# Stepwise Substitution of a Nanobody Against a Paracoccaceae Response Regulator

The target was a response regulator from Paracoccaceae, or possibly one domain of it.

Target sequence: MKILVVEDNAIIGYDLVAMLEDWGYVAKGPLPSNEEALAEIAAFVPDAVILDIQLKGGVLSDPVADDLTRRGIPFLCLTGFDSDLYDQMPAFADVPHLEKPMGNEALRNAIQALLGSRCTCTAA

Starting nanobody, numbered sequentially along the chain: QVQLQESGGGLVQAGGSLRLSCAASGTDLYYSISGWYRQAPGKERELVAGIRSGGRTDYADSVKGRFTISRDNAKNTVYLQMNSLKPEDTAVYYCAVRSGFRGRGLENMEYWGQGTQVTVSS

Backbone model:
Amino acid sequence: MKILVVEDNAIIGYDLVAMLEDWGYVAKGPLPSNEEALAEIAAFVPDAVILDIQLKGGVLSDPVADDLTRRGIPFLCLTGFDSDLYDQMPAFADVPHLEKPMGNEALRNAIQALLGSRCTCTAA
Amino acid sequence: QVQLQESGGGLVQAGGSLRLSCAASGTDLYYSISGWYRQAPGKERELVAGIRSGGRTDYADSVKGRFTISRDNAKNTVYLQMNSLKPEDTAVYYCAVRSGFRGRGLENMEYWGQGTQVTVSS
């Protein structure tokens, strides 16, 4: 399972990648911009994406969310302090959100649900 | 095995109210897109209301302002509050869900309940 992390905060992003690798996933990122994320989605072809809604400078990641929707790649969103401003936008409204700062257990549960959406095996 | 159980239907006079419930098992509605659909005899099944994983709601024009969809994640249940009911609201109401992770909105629902009858008398 290949997971892409789109996050402009390097500390948060590298922590996420480290946790995903510790759980046995192939992880890439953190990618801090829409342009880098879109290029890597095309090249890496991830199985799932963890997508921060707001990137550096207040730039929103709706171009990445729209591309993932178009490709049928499952994703979940990370939201900041002002999540109510953006979480109802069409690009983000369809998918689950996790509010930052989030606990490791909440993140683990969300990632398991995210990746379970692709597995049809013994998950019951 | 995802299962959806609707309840709360029945007979009501025009102008009255009903609350439909859809209890889900085998899936977590927090990570799902859920909706209520209805089908009157001889008609196509139509969307009534939907709630997305992020909480955004959508309504058919014919029910806006009268119906409210909501979700209780602790009970893993989605509701449809129906107010100011009209005879044209008479139908079998179905709960439907799908995974919310793919961003495809209210299309292509994966799991359906058995339906509950709502009858509105004039």

All structures and outcomes described here were predicted rather than measured, and real binding may differ.

## Step 1. Y31W

The first substitution was Y31W in CDR1, where the tyrosine lay against target P96, A110 and A113. The variant scored above the starting nanobody and became the working design. Tryptophan met the same residues, although binder S53 lost contact with target V95. The larger ring probably covered this nonpolar patch more fully.

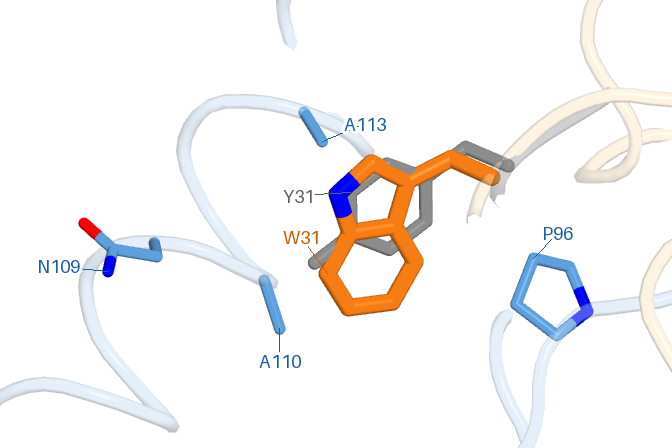
Y31W, with the old side chain in gray, the new one in orange, and target P96, N109, A110 and A113 in blue. Only one of the repeated predictions is pictured each time, with dashes for its possible hydrogen bonds; the description keeps to bonds found in a majority of the models.

## Step 2. R52T

R52T replaced a CDR2 arginine that packed against target D94 and formed a salt bridge with it. The substitution was predicted to be beneficial and was kept. Threonine still touched D94, while binder R56 took over the salt bridge and R104 settled against target P90 and D94. Binder I33 drew away from D94, and R102 lost its hydrogen bond to the target G72 backbone. A shorter residue at position 52 may have let other arginines reach the aspartate.

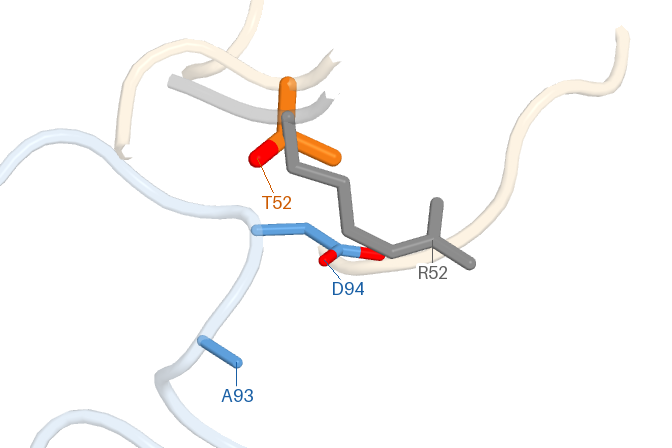
R52T beside target A93 and D94.

## Step 3. I33T, G54R and G55D

This step combined I33T in CDR1 with G54R and G55D in CDR2. The isoleucine only grazed target D94, and neither glycine made a lasting contact. The variant was predicted to bind far better, and all three substitutions entered the working design.

R54 formed a salt bridge with target D87, hydrogen-bonded to H97 and the A93 backbone, and lay along D94, V95 and H97. Binder S53 and R102 gained hydrogen bonds to the backbones of target D94 and G72, respectively. Since T33 and D55 had no steady partners, the long, charged arginine was the likeliest contributor, although it was not introduced alone.

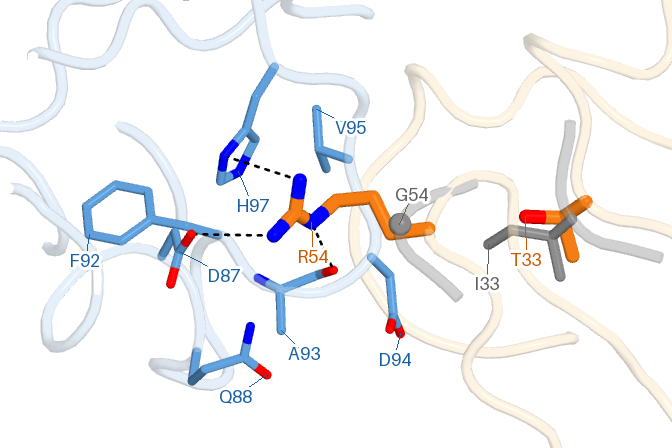
G54R and I33T, with target residues including D87, A93, D94, V95 and H97.

## Step 4. F101W

In CDR3, F101W replaced a phenylalanine that sat among target P74, F75, L76, P96, A113 and L114 and shared a backbone hydrogen bond with F75. The variant scored far below the working design and was discarded. It could not be placed reliably on the target, so its contacts were unknown. The hydrophobic pocket may have been too tight for an indole.

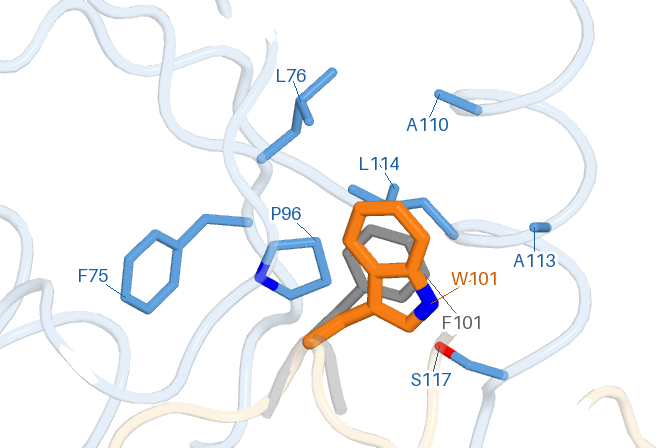
F101W, with target residues including F75, L76, P96, A113 and L114.

## Step 5. R56L, R104T and Y111D

R56L in CDR2 was made together with R104T and Y111D in CDR3. R56 had paired with target D94, R104 had paired with target D66 while resting on P90 and D94, and Y111 had no steady partner. The combination was computed to be strongly unfavorable and was not kept.

L56 touched target A93, and T104 only brushed T69 and D94. Binder R98 gained a salt bridge to D94, but T52 and S53 lost their contacts there, and F101 no longer packed against target F75. Removing positive charges beside target aspartates was a plausible cause, though the individual effects could not be separated.

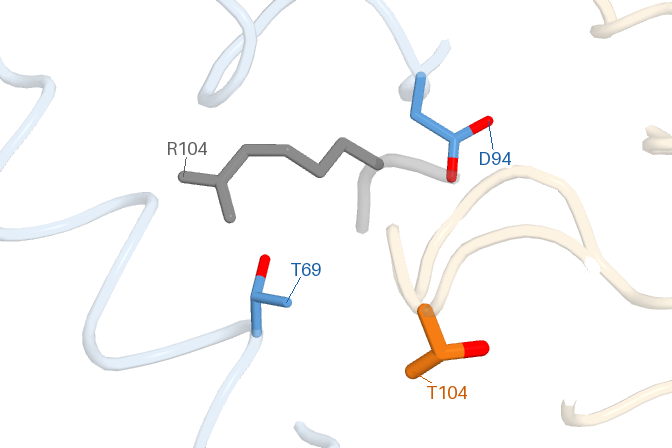
R104T near target T69 and D94, with the old binder superimposed on the new pose.

## Step 6. R54N

R54N exchanged the CDR2 arginine that contacted target D87, A93, D94, V95 and H97. It was expected to reduce affinity greatly, so arginine stayed. Asparagine hydrogen-bonded to the backbones of target A93 and V95 but reached neither D87 nor H97. Binder S53 also lost its bond to target D94, and S99 its contact with target S117. Backbone bonds apparently could not make up for arginine's length and charge.

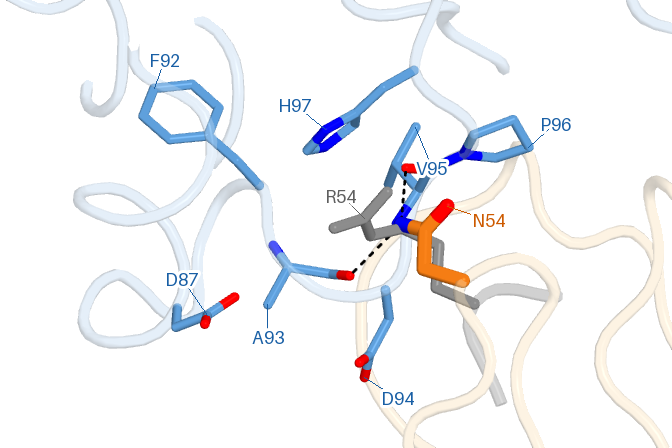
R54N, with target residues including D87, A93, V95 and H97.

## Step 7. R54W, R102Y and E110D

R54W in CDR2 was combined with R102Y and E110D in CDR3. R54 had spanned the target surface from D87 to H97, R102 had touched target P74 and bonded to the G72 and S117 backbones, and E110 had skimmed S117. Predicted to bind far worse, the variant was set aside. No dependable binding geometry emerged. Loss of the arginines' polar contacts may have mattered, but no single substitution could be blamed.

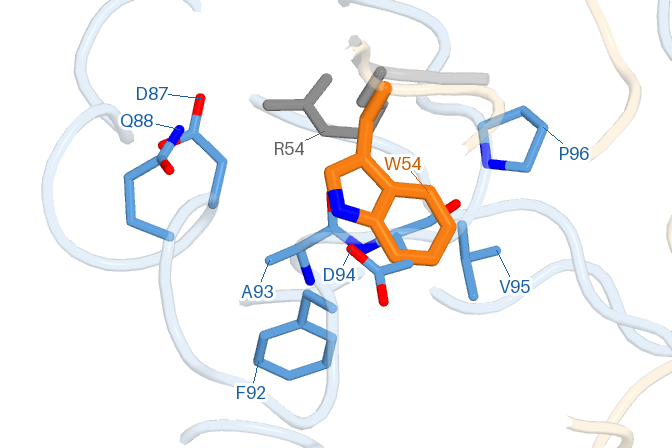
R54W near target D87, A93 and D94, with the variant superimposed on the earlier design's pose.

## Step 8. W31V, R54Q and S99N

W31V, R54Q and S99N altered one residue in each CDR. W31 had covered target P96, A110 and A113, R54 had held the salt bridge to target D87 and its neighboring contacts, and S99 had rested on target S117. The set was predicted to be highly deleterious and was dropped. The complex was too uncertain for contacts to be read, although a smaller side chain at 31 and a neutral one at 54 could both have contributed.

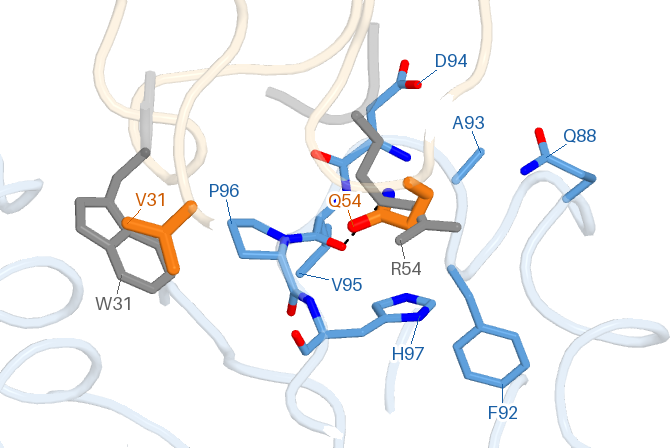
R54Q and W31V, with target residues including A93, D94, P96 and H97.

## Step 9. Y111K

Y111K replaced a CDR3 tyrosine that made no persistent contact with the target. The substitution was predicted to be roughly neutral, and the working design kept tyrosine. Lysine found no partner either, suggesting that added positive charge was of little use away from the interface.

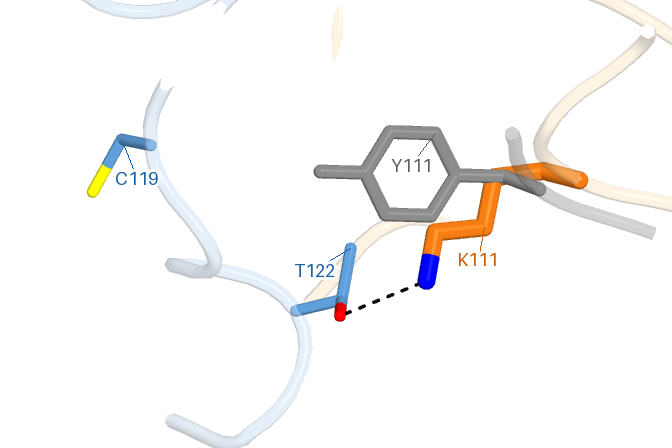
Y111K, shown with target C119 and T122.

## Step 10. G100Q

G100Q added a side chain to a CDR3 glycine that lightly touched target D94, V95 and P96. This variant scored far below the working design and was rejected. Its placement on the target was uncertain. There may have been no room for a side chain, or the loop may have needed glycine's flexibility to seat the adjacent F101.

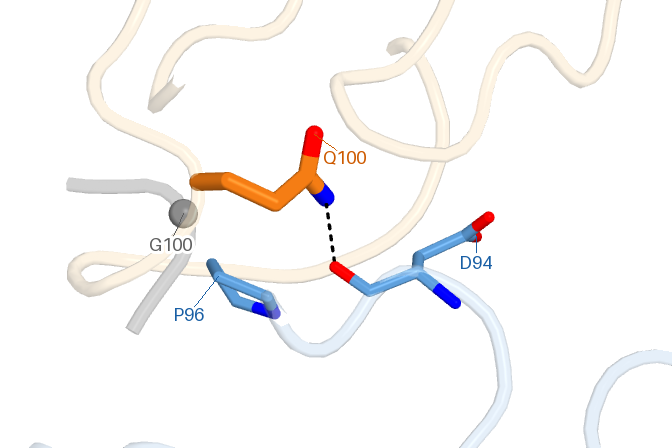
G100Q, shown with target D94 and P96.

## Step 11. R56F

R56F put an aromatic ring in place of the CDR2 arginine paired with target D94. A large reduction in affinity was expected, and the substitution was not adopted. Phenylalanine lay against target D87, Q88 and A93, while binder S53, S99 and F101 lost contacts with target D94, S117 and F75, respectively. Packing on this largely polar surface seemed a poor exchange for the salt bridge.

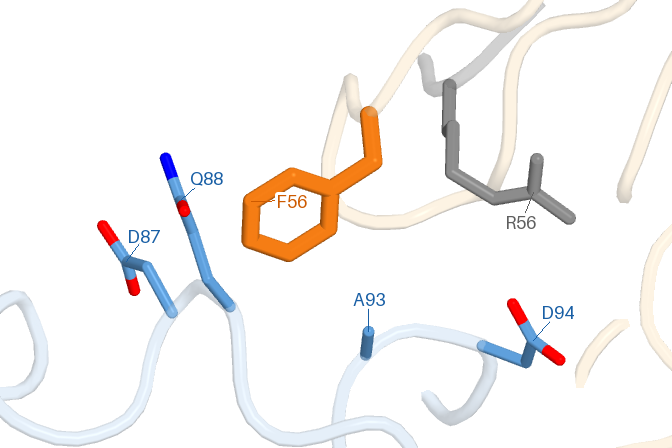
R56F beside target D87, Q88, A93 and D94.

## Step 12. R56S

R56S replaced the same partner of target D94 with a small polar residue. The result was computed to be strongly unfavorable, and R56 was retained. Serine scarcely reached D94, and no other contacts changed, which pointed to the salt bridge itself as the important feature.

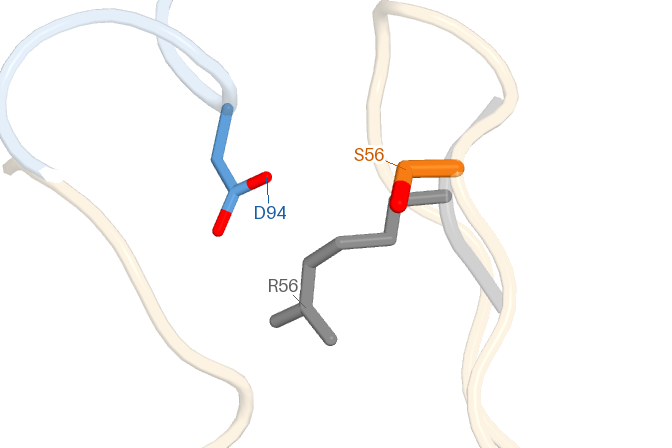
R56S beside target D94.

## Step 13. G103P

G103P introduced proline at a CDR3 glycine in glancing contact with target T69, F75, D94 and V95. The variant was predicted to bind much worse and was discarded. Proline packed against T69, F75 and V95, but binder F101 lost its packing on F75, and R104 parted from target D66 and P90. The rigid ring probably reshaped the loop, gaining contacts at its neighbors' expense.

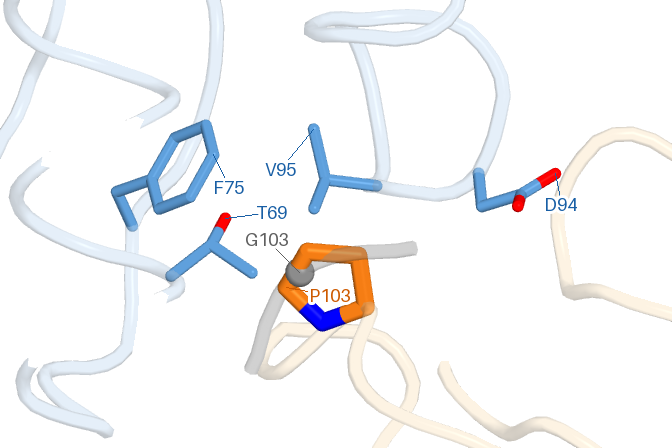
G103P among target T69, F75, D94 and V95.

## Step 14. R104D

R104D reversed the charge of the CDR3 residue that bridged to target D66 and lay on P90 and D94. It was predicted to be severely deleterious and was not carried forward. Aspartate only grazed target T69. Binder R54, R102 and G105 lost hydrogen bonds to target A93, G72 and D94, respectively, although R54 now packed against A93. Repulsion from the target's aspartates may have shifted the binder.

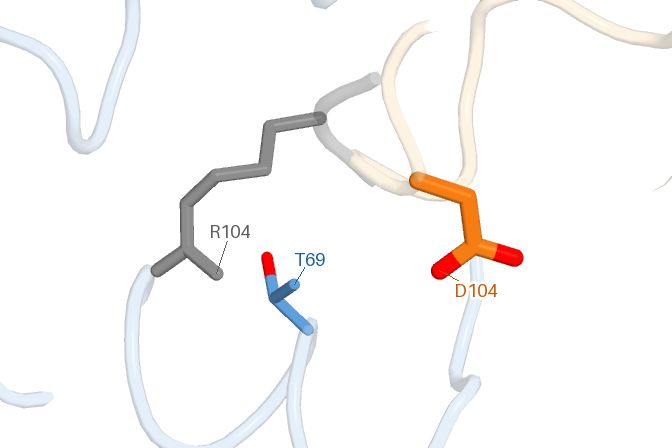
R104D near target T69, with the old binder superimposed on the new pose.

## Step 15. R104M

R104M placed a long, uncharged side chain where arginine had contacted target D66, P90 and D94. The variant scored below the working design, which stayed unchanged. Methionine made no stable contact, and binder R102 and G105 again lost their bonds to target G72 and D94. The penalty was smaller than with aspartate, consistent with a site that preferred positive charge and tolerated a neutral residue better than a negative one.

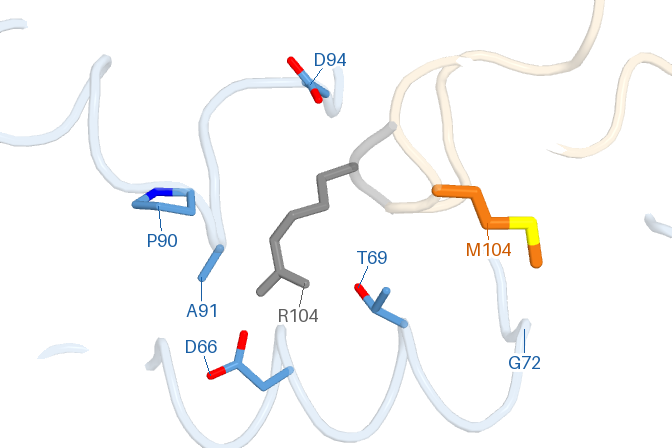
R104M, with target residues including D66, T69, P90 and D94.

## Step 16. W31F, R54Y and G100I

W31F, R54Y and G100I were introduced together across the three CDRs. W31 had lain on target P96, A110 and A113, R54 had engaged target D87, A93 to V95 and H97, and G100 had brushed target D94 to P96. The combination was expected to reduce affinity sharply and was rejected. No reliable complex was obtained to explain this. Earlier single substitutions made positions 54 and 100 plausible causes, while the effect of W31F remained unresolved.

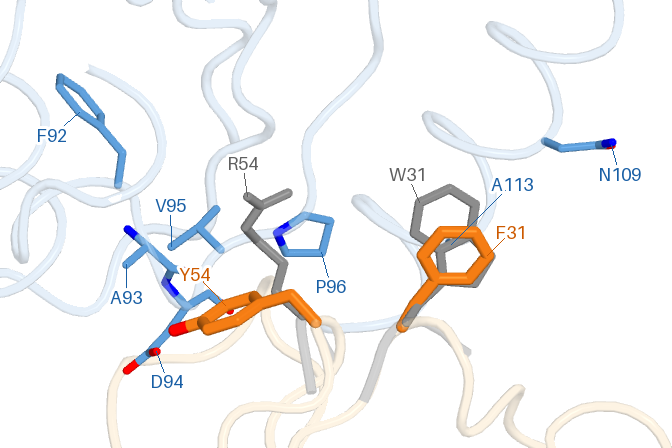
R54Y and W31F near target A93, D94, P96 and A113, with the variant superimposed on the earlier design's pose.

## Step 17. R56N, S99G and G103P

R56N in CDR2 accompanied S99G and G103P in CDR3. R56 had paired with target D94, S99 had touched target S117, and G103 had skimmed target T69, F75, D94 and V95. The variant scored far below the working design and was not kept.

N56 hydrogen-bonded to target D94 and the A93 backbone, while S53 lost its bond to D94. G99 hardly met target S117, which F101 now touched. As in step 13, P103 packed against target T69, F75 and V95, and R104 left D66 and P90. The proline and the missing charge at 56 probably both contributed.

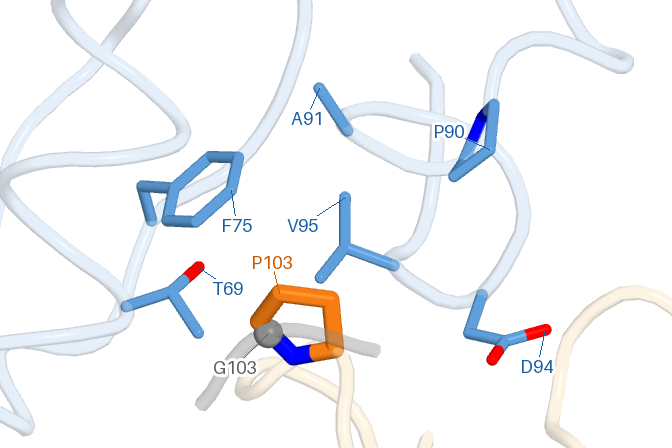
G103P, with target residues including T69, F75, P90 and V95.

## The final design and the target's preferences

The best design was the one reached in step 3, carrying Y31W, I33T, R52T, G54R and G55D. It was predicted to bind far better than the starting nanobody, and its interface was modelled with confidence.

Final sequence: QVQLQESGGGLVQAGGSLRLSCAASGTDLYWSTSGWYRQAPGKERELVAGITSRDRTDYADSVKGRFTISRDNAKNTVYLQMNSLKPEDTAVYYCAVRSGFRGRGLENMEYWGQGTQVTVSS

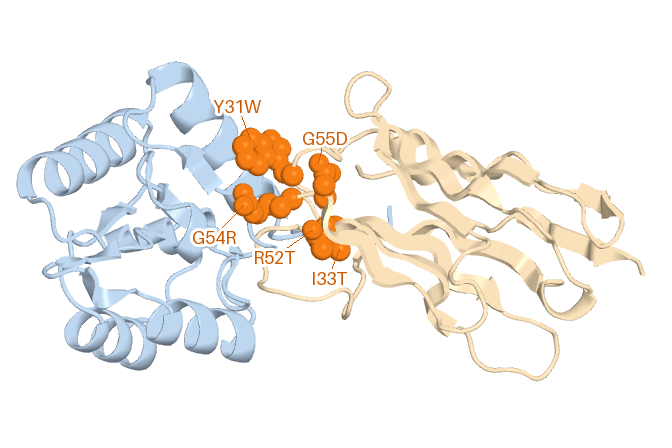
The final complex, with the target in pale blue, the binder in pale orange, and side chains that differ from the start as orange spheres.

The predictions favored a binder that combined aromatic packing with well-placed positive charge. On the nonpolar surface, they preferred tryptophan to tyrosine at binder position 31, over target P96, A110 and A113, and phenylalanine to tryptophan at 101, in the pocket around target L76 and L114. On the acidic surface, they favored arginines at 54, 56 and 104, paired with target D87, D94 and D66, respectively. Position 52 did better with the shorter threonine, and extra positive charge at 111 brought no gain.

The predictions also favored keeping glycine at 100 and 103, presumably to preserve the fit of CDR3. The changes to avoid were added bulk or rigidity at those glycines, a larger ring at 101, and loss of any of the salt-bridging arginines, even when the replacement made new contacts of its own.